# A nanobody against a Nocardioides acetyl-CoA carboxylase

The surface covered by this nanobody was a patch of short strands and loops, mixing hydrophobic and acidic side chains, on acetyl-CoA carboxylase from an unclassified Nocardioides. The target sequence may represent just one domain of the enzyme.

Target: MSKQQEVRAELAGNVYKILVSVGDEVNKGDQLIVLESMKMEIPVIAPKAGTVTAVNTSADSVIAEGDVLVVMEVPTD

Starting nanobody: QVQLQESGGGLVQPGGSLRLSCAASGRSLSEYNASWFRQAPGKEREFVAVALARGGRTFYADSVQGRFTVSRDDAKNTVYLQMNSLKPEDTAVYYCAIKPPGLRGPEYDYWGQGTQVTVSS

Backbone model:
């Protein structure tokens, strides 16, 4: 079985790079997106292994804390 | 080199259906994830659907979920997008694109030239 896992921004900033597209398989710890905040690059990390099902943002977008950036399909349990 | 050629676009009324085809030459599609993207005038290109090379898995943008079906026929080296219940907001140039399944990232290796879909009364 599988379920959706939302990956959210932990702080406000801009999207610097998107490193995945829908259909990509990722492992726990893989970088999905790099944010820029206060001129620092801050990676957004996959919390579990799974498949990317949505990328809800784009490069150069302004994002707020809590925004959903990536949705993944992950195994249950 | 791989060349991708989309076809099947056209003018259709709201609620209608179209089937897009993307024929590949140069390499077998069996080793690639195949996706459809679309771009409306003045907007950024957006993801529509993907058919993975393995396992028969498909994923869709929320805006088309339940209305569009992506499929592949590797023997014909072709990817299809069945579009049902079309809406004016589906109006766009539709592109097919492919990349190897192990290659992460937003960039696709090969792109077609696009086919226009217009949904209007």
């Amino acid at each position: 079985m599988s379920k959706q896992q939302e990956v959210r921004a932990e702080l406000a900033g801009n999207v610097y790079k998107i490193l995945v597209s829908v259909g990509d398989e990722v492992n726990k710890g893989d970088q999905l997106i790099v944010l820029e905040s206060m001129k620092m690059e801050i990676p957004v990390i996959a919390p579990k292994a799974g498949t990317v099902t949505a990328v809800n943002t784009s490069a150069d977008s302004v994002i707020a804390e809590g925004d959903v950036l990536v949705v993944m399909e992950v195994p249950t349990d | 080199q791989v060349q991708l050629q989309e076809s099947g676009g056209g003018l259709v009324q709201p609620g209608g259906s179209l089937r897009l085809s993307c024929a590949a030459s140069g390499r077998s599609l069996s080793e690639y994830n195949a996706s459809w993207f679309r771009q409306a005038p003045g907007k950024e290109r957006e993801f529509v659907a993907v058919a993975l090379a393995r396992g028969g898995r498909t994923f869709y943008a929320d805006s088309v979920q339940g209305r569009f079906t992506v499929s592949r026929d590797d023997a014909k080296n072709t990817v299809y997008l069945q579009m049902n219940s079309l809406k004016p907001e589906d109006t766009a140039v539709y592109y097919c694109a492919i990349k190897p399944p192990g290659l992460r990232g937003p960039e696709y290796d090969y792109w077609g030239q696009g086919t226009q879909v217009t949904v209007s009364s």

All structures and binding effects here were model predictions, and experiments might show something different. Residues are numbered sequentially along each chain, without an antibody numbering scheme.

At the start, the binder's CDR2 and framework residue Phe47 covered target Val22, Gly23 and their neighbours, while CDR3 lay along target Leu19, Ser21, Asp24, Val26 and Asp30. Each design was made from the running best and compared with it.

## CDR3 over Ser21 and its neighbours

With D109F, predicted binding came out stronger than for the starting nanobody. Binder Asp109 had made no lasting contact, whereas phenylalanine rested against target Ser21. Binder Glu44 gained a hydrogen bond to target Ser58, while binder Arg57, Gly105 and Pro106 each gave up a contact. Covering Ser21 and removing a negative charge near an acidic surface may both have helped. D109F was carried forward.

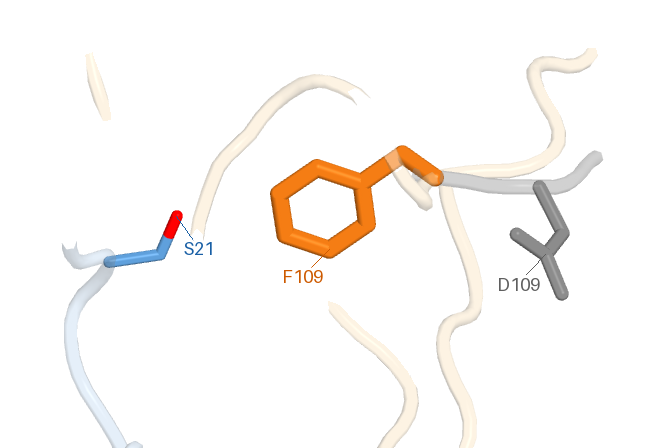
D109F beside target Ser21, with the old side chain gray, the new one orange and target residues blue. Dashes in these pictures mark polar contacts in a single prediction; the text follows the consensus of the predictions, so the two can differ.

The prediction for R104I was a gain in binding. Binder Arg104 had lain against target Asp24 and Val26, hydrogen-bonded to the Glu25 backbone and formed a salt bridge with Asp30. Isoleucine instead settled against Leu19, Val20 and Val26. Hydrophobic contact was apparently worth more than the exposed ion pair, even though hydrogen bonds from binder Glu44 and Lys99 also disappeared. R104I joined the running best.

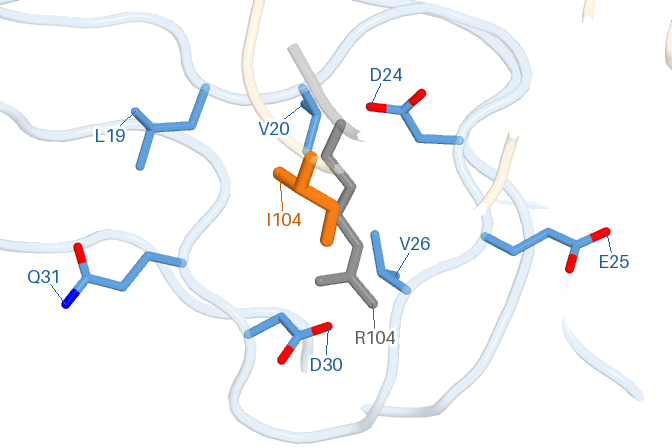
R104I among target Leu19, Val20, Asp24, Val26 and Asp30.

## CDR2 around Val22 and Glu73

Given R57Y, the variant was expected to fall far short of the running best. Binder Arg57 had formed a salt bridge with target Glu73, which neutral tyrosine could not reproduce. The variant could not be placed reliably on the target, suggesting that this charge pair helped anchor CDR2.

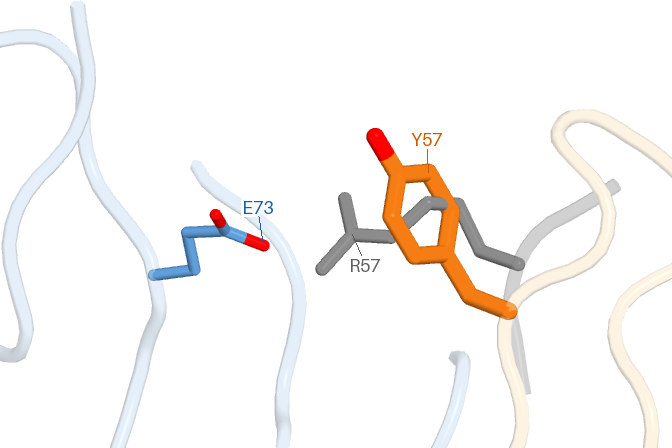
R57Y near target Glu73.

The F59I mutation seemed to help predicted binding. Binder Phe59 had rested on target Val22 and Thr53, and isoleucine touched the same residues. The contacts therefore did not explain the gain, although a smaller, branched side chain may have fitted more comfortably. F59I was kept.

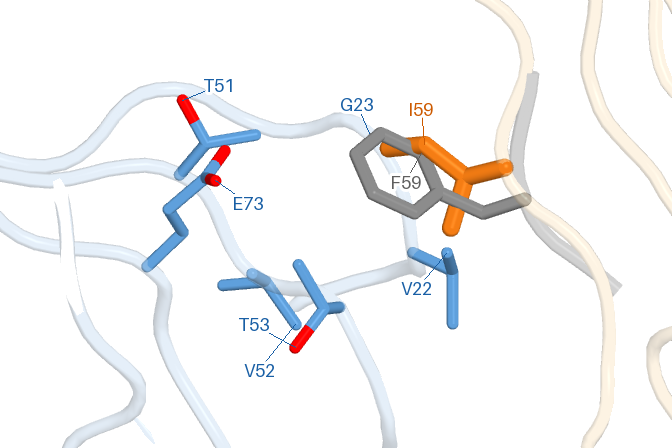
F59I beside target Val22 and Thr53.

The L52R variant showed poorer predicted binding. Binder Leu52 had covered target Gly23, where the absence of a side chain lets a nonpolar group approach the backbone. Arginine exchanged that contact for a salt bridge with target Glu25, and binder Lys99 regained its hydrogen bond to Ser21. These polar interactions apparently did not repay the lost close fit.

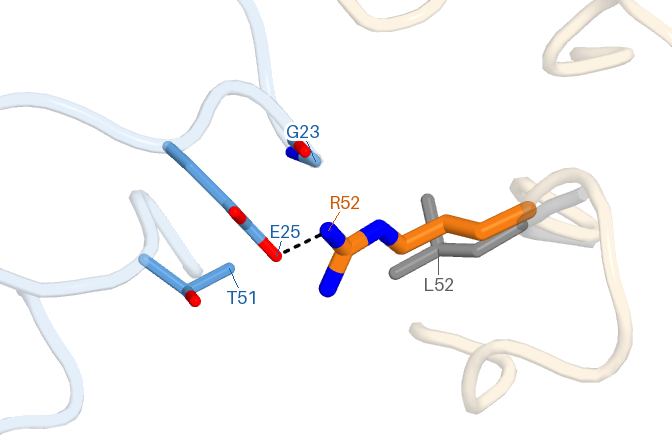
L52R near target Gly23 and Glu25.

## CDR3 from Leu19 to Asp30

Modelled binding by the G105S variant trailed that of the running best. The backbone of binder Gly105 had hydrogen-bonded to target Asp24, whereas serine paired its backbone with that of Leu19. Binder Ile104 also shifted from target Asp24 to Asp30. Glycine allows backbone shapes that other residues resist, so even a small side chain may have disturbed the loop.

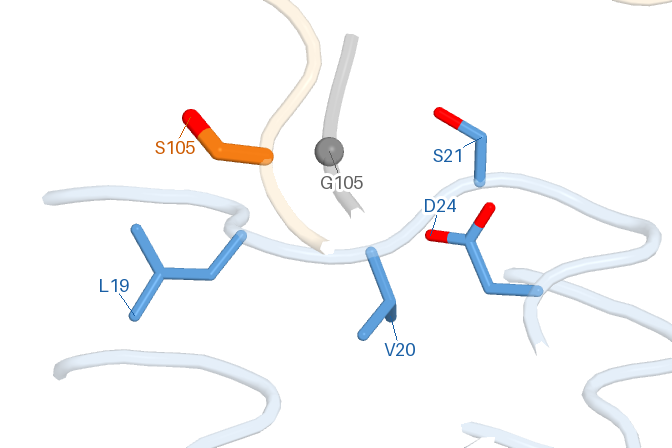
G105S near target Leu19 and Asp24.

With P106H, predicted binding came out about equal to the running best. Binder Pro106 had leaned on target Leu19 and Val20. Histidine instead hydrogen-bonded to Ser21 and the Val20 backbone, and binder Arg54 gained a salt bridge with target Glu25. The exchange of nonpolar for polar contacts seemed roughly even, and proline stayed.

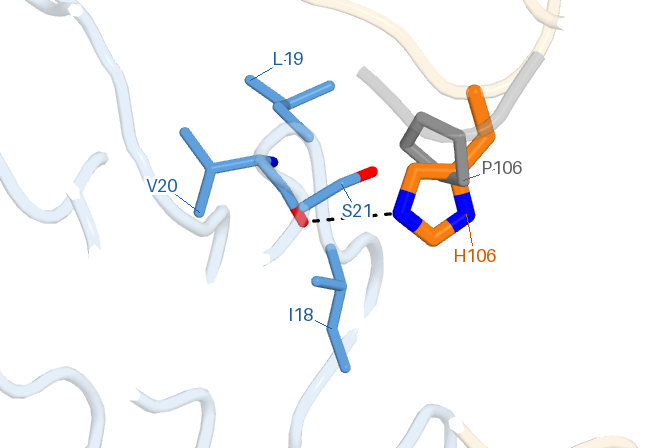
P106H beside target Leu19, Val20 and Ser21.

The computed verdict on K99R together with I104Y was a large loss. At binder position 99, arginine kept lysine's salt bridge with target Asp24 and added a hydrogen bond to the Leu19 backbone. Binder Ile104 had been touching target Val20 and Asp24; tyrosine lay against Leu19, Asp24 and Val26 and hydrogen-bonded to Asp30 and the Glu25 backbone. These plausible contacts did not explain the loss, and neither mutation could be blamed individually.

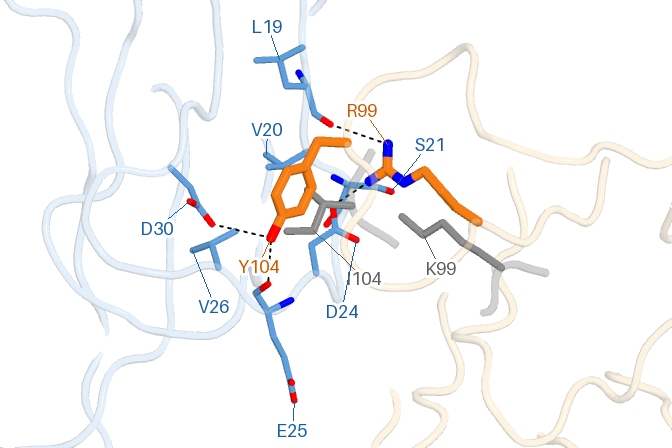
K99R and I104Y among target Leu19, Val20, Asp24, Glu25, Val26 and Asp30.

Given K99P, the variant was expected to bind far more weakly than the running best. Binder Lys99 had supplied a salt bridge to target Asp24, and with proline no dependable arrangement of the complex emerged. Proline removes the charge and also restricts the backbone, so either effect could have unsettled CDR3.

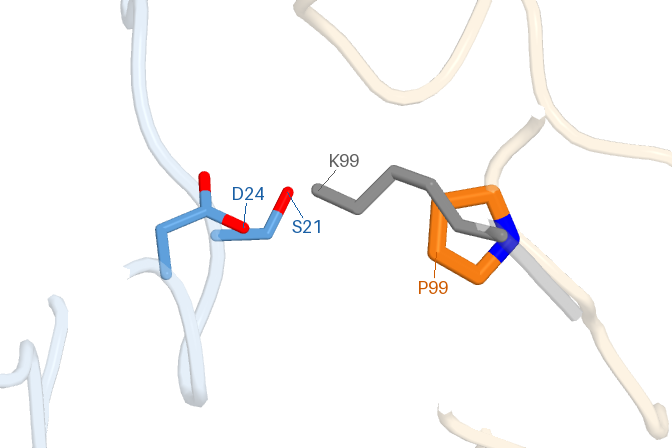
K99P, laid onto the earlier design's pose, near target Ser21 and Asp24.

The F109R mutation seemed to hurt predicted binding badly. Arginine replaced the binder ring's contact with target Ser21 by a hydrogen bond to it. Elsewhere, binder Ile59 lost target Thr53 and binder Ile104 lost Asp24. A positive charge was thus no substitute for the ring, which may have helped seat the wider interface.

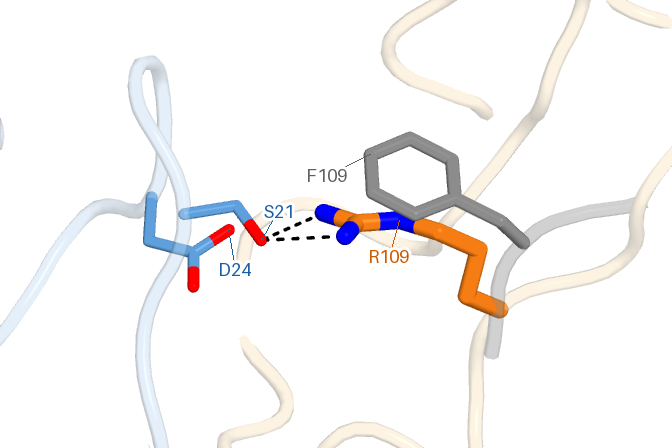
F109R near target Ser21 and Asp24.

The P106K variant showed essentially unchanged predicted binding. Where binder Pro106 had rested on target Leu19 and Val20, lysine only grazed the stretch from Ile18 to Ser21. Together with the histidine result, this suggested a tolerant position whose side chain contributed little. Proline was again retained.

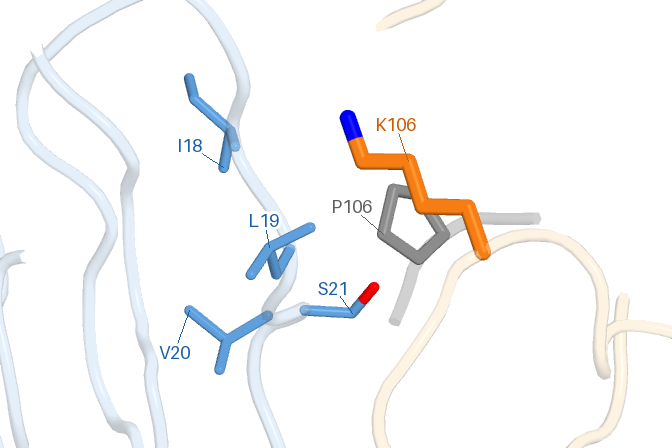
P106K alongside target Ile18, Leu19, Val20 and Ser21.

Modelled binding by the I104P variant lagged far behind that of the running best. Proline kept binder Ile104's contact with target Asp24 but no longer reached Val20. A new salt bridge from binder Arg54 to target Glu25 did not compensate. Shorter hydrophobic reach and a constrained backbone were both plausible causes.

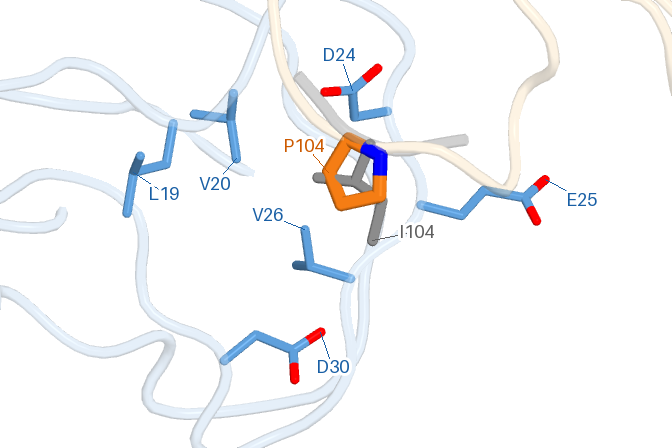
I104P near target Val20 and Asp24.

With I104K and G105Y together, predicted binding came out much weaker. Binder position 104 left target Val20 and Asp24 for Val26 and Asp30, forming a salt bridge with the latter. Tyrosine at binder position 105 leaned on target Leu19, but glycine's backbone hydrogen bond to Asp24 was gone. Both changes echoed less favorable residues seen earlier, Arg104 and Ser105, though their effects here could not be separated.

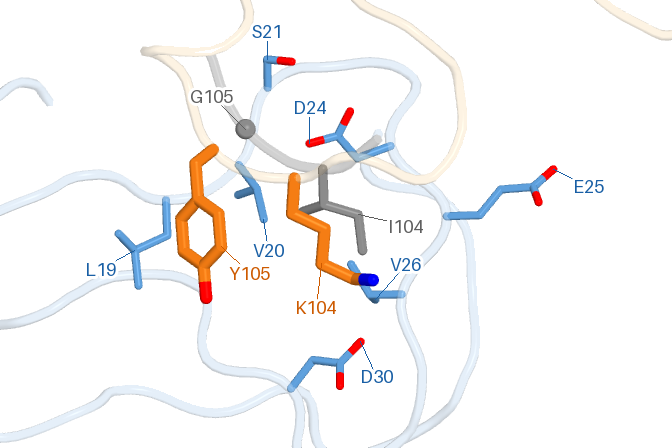
I104K and G105Y among target Leu19, Val20, Asp24, Val26 and Asp30.

## Both loops around Ser21, Glu25 and Glu73

The prediction for L52E was a large loss of binding. Binder Leu52 had covered target Gly23, and the glutamate variant had no trustworthy docking position. Since arginine had also fared worse, this spot probably preferred a nonpolar side chain, with negative charge especially unwelcome near the target's acidic residues.

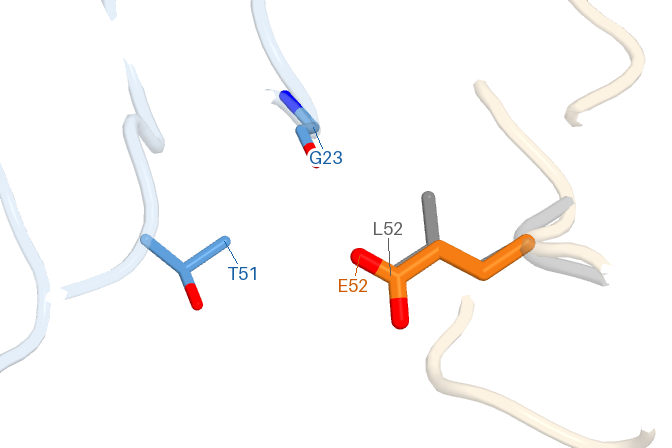
L52E, laid onto the earlier design's pose, near target Gly23 and Thr51.

Given R57K and F109I, the variant was expected to fall short of the running best. Lysine preserved binder Arg57's salt bridge with target Glu73, while isoleucine only brushed Ser21, which binder Phe109 had covered. Binder Lys99 gained a hydrogen bond to target Ser21 and closer contact with Asp24. Losing the ring was a reasonable suspect, but the lysine substitution could also have contributed.

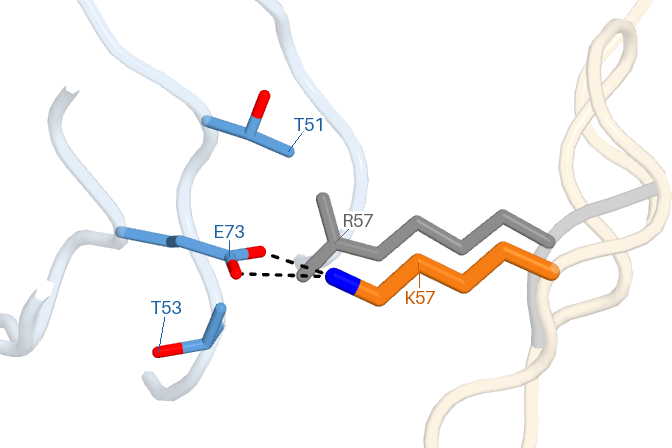
R57K near target Thr53 and Glu73.

The R54H and G102K mutations together seemed to help predicted binding. Binder position 54 only skimmed target Glu25, whether arginine or histidine. Binder Gly102 had lacked a stable contact, whereas lysine lay against Glu25, though without a salt bridge. That added contact near an acidic residue may have helped, but neither mutation was tried alone. Both were carried forward.

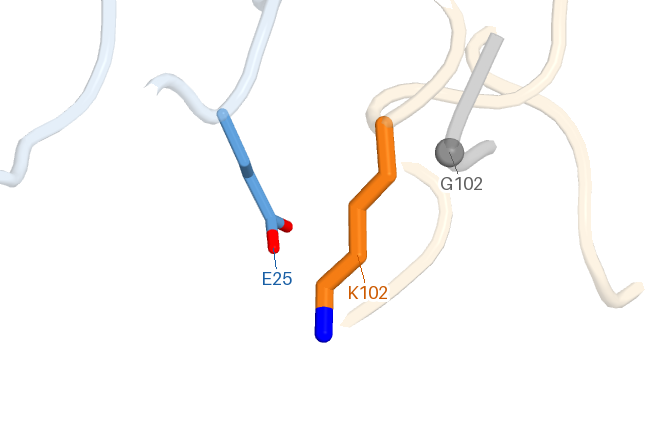
G102K beside target Glu25.

The I104P variant, made on this updated running best, showed much poorer predicted binding. Binder Ile104 now touched target Leu19, Val20 and Asp24, and proline retained only Asp24. Binder Val50 lost target Val22 and binder Pro106 lost Leu19, although binder Gly105 gained a backbone hydrogen bond to Asp24. The repeated result supported the importance of reaching the hydrophobic patch.

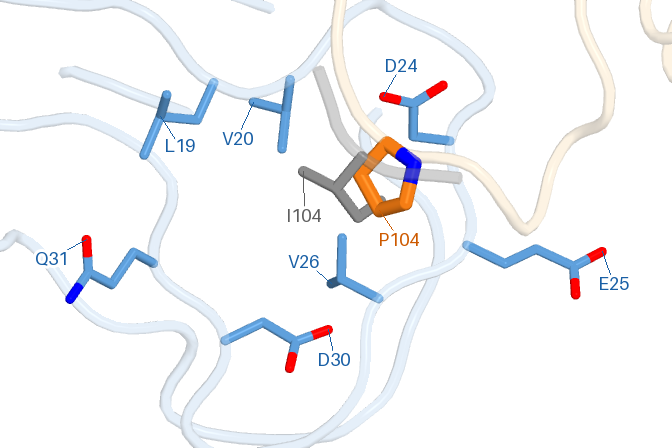
I104P near target Leu19, Val20 and Asp24.

Modelled binding by the F109Q variant trailed that of the running best. Glutamine held no persistent contact where binder Phe109 had met target Ser21. Binder Lys99 and Gly105 gained hydrogen bonds to Ser21 and binder Ile104 moved from Leu19 toward Glu25, while binder Val50 and Lys102 lost their contacts with Val22 and Glu25, respectively. Again, hydrogen bonding to Ser21 seemed a poor replacement for covering it with a ring.

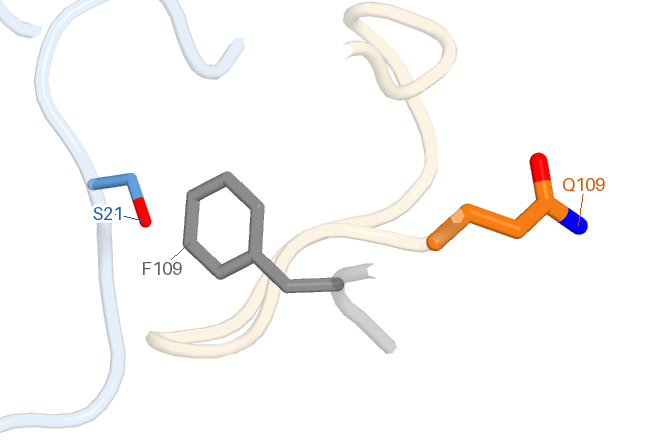
F109Q near target Ser21.

With R57H, predicted binding came out weaker than for the running best. Binder Arg57's salt bridge with target Glu73 vanished, and histidine found no steady partner. Histidine is shorter and mostly uncharged at neutral pH, so, as with tyrosine, the loss pointed to a need for a long, positive side chain.

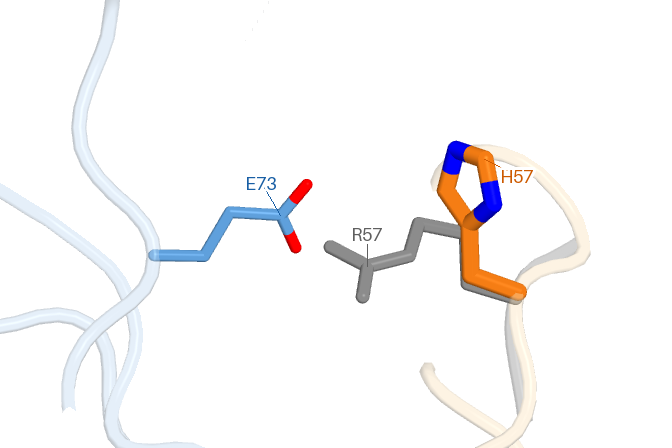
R57H near target Glu73.

## The whole interface

The best design overall carried R54H, F59I, G102K, R104I and D109F. It was predicted to bind far better than the starting nanobody, and its interface was modelled with confidence.

Final nanobody: QVQLQESGGGLVQPGGSLRLSCAASGRSLSEYNASWFRQAPGKEREFVAVALAHGGRTIYADSVQGRFTVSRDDAKNTVYLQMNSLKPEDTAVYYCAIKPPKLIGPEYFYWGQGTQVTVSS

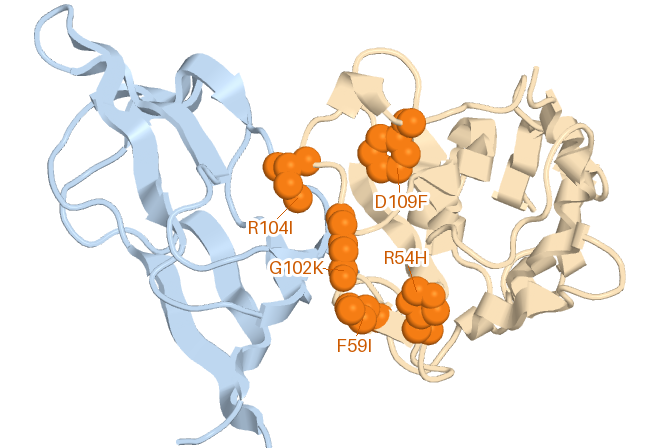
The final complex, with the target pale blue, the binder pale orange and side chains that differ from the start as orange spheres.

## What this target wants from a binder

The predictions favored nonpolar cover of the target stretch from Leu19 to Gly23. In CDR3, that meant isoleucine at binder position 104 against Leu19 and Val20, and phenylalanine at 109 over Ser21. Binder Phe47, Val50 and Ile59 gathered around target Val22, and binder Leu52 covered Gly23.

They also favored positive charges in particular places, with binder Arg57 facing target Glu73 and binder Lys99 facing Asp24. Binder Lys102 lay against target Glu25, but its benefit was seen only alongside His54. Backbone hydrogen bonds completed the interface, joining binder Asn33 to the main chain of target Gly23, binder Pro101 to Glu25 and binder Gly105 to Leu19. Glycine was preferred at 105, whereas 106 tolerated histidine or lysine.

The predictions argued against charge at binder position 52, proline at 99 or 104, tyrosine or histidine at 57, and polar replacements for the ring at 109. Although the surface was acidic, a new salt bridge or hydrogen bond generally did not pay when it displaced a well-fitted hydrophobic side chain.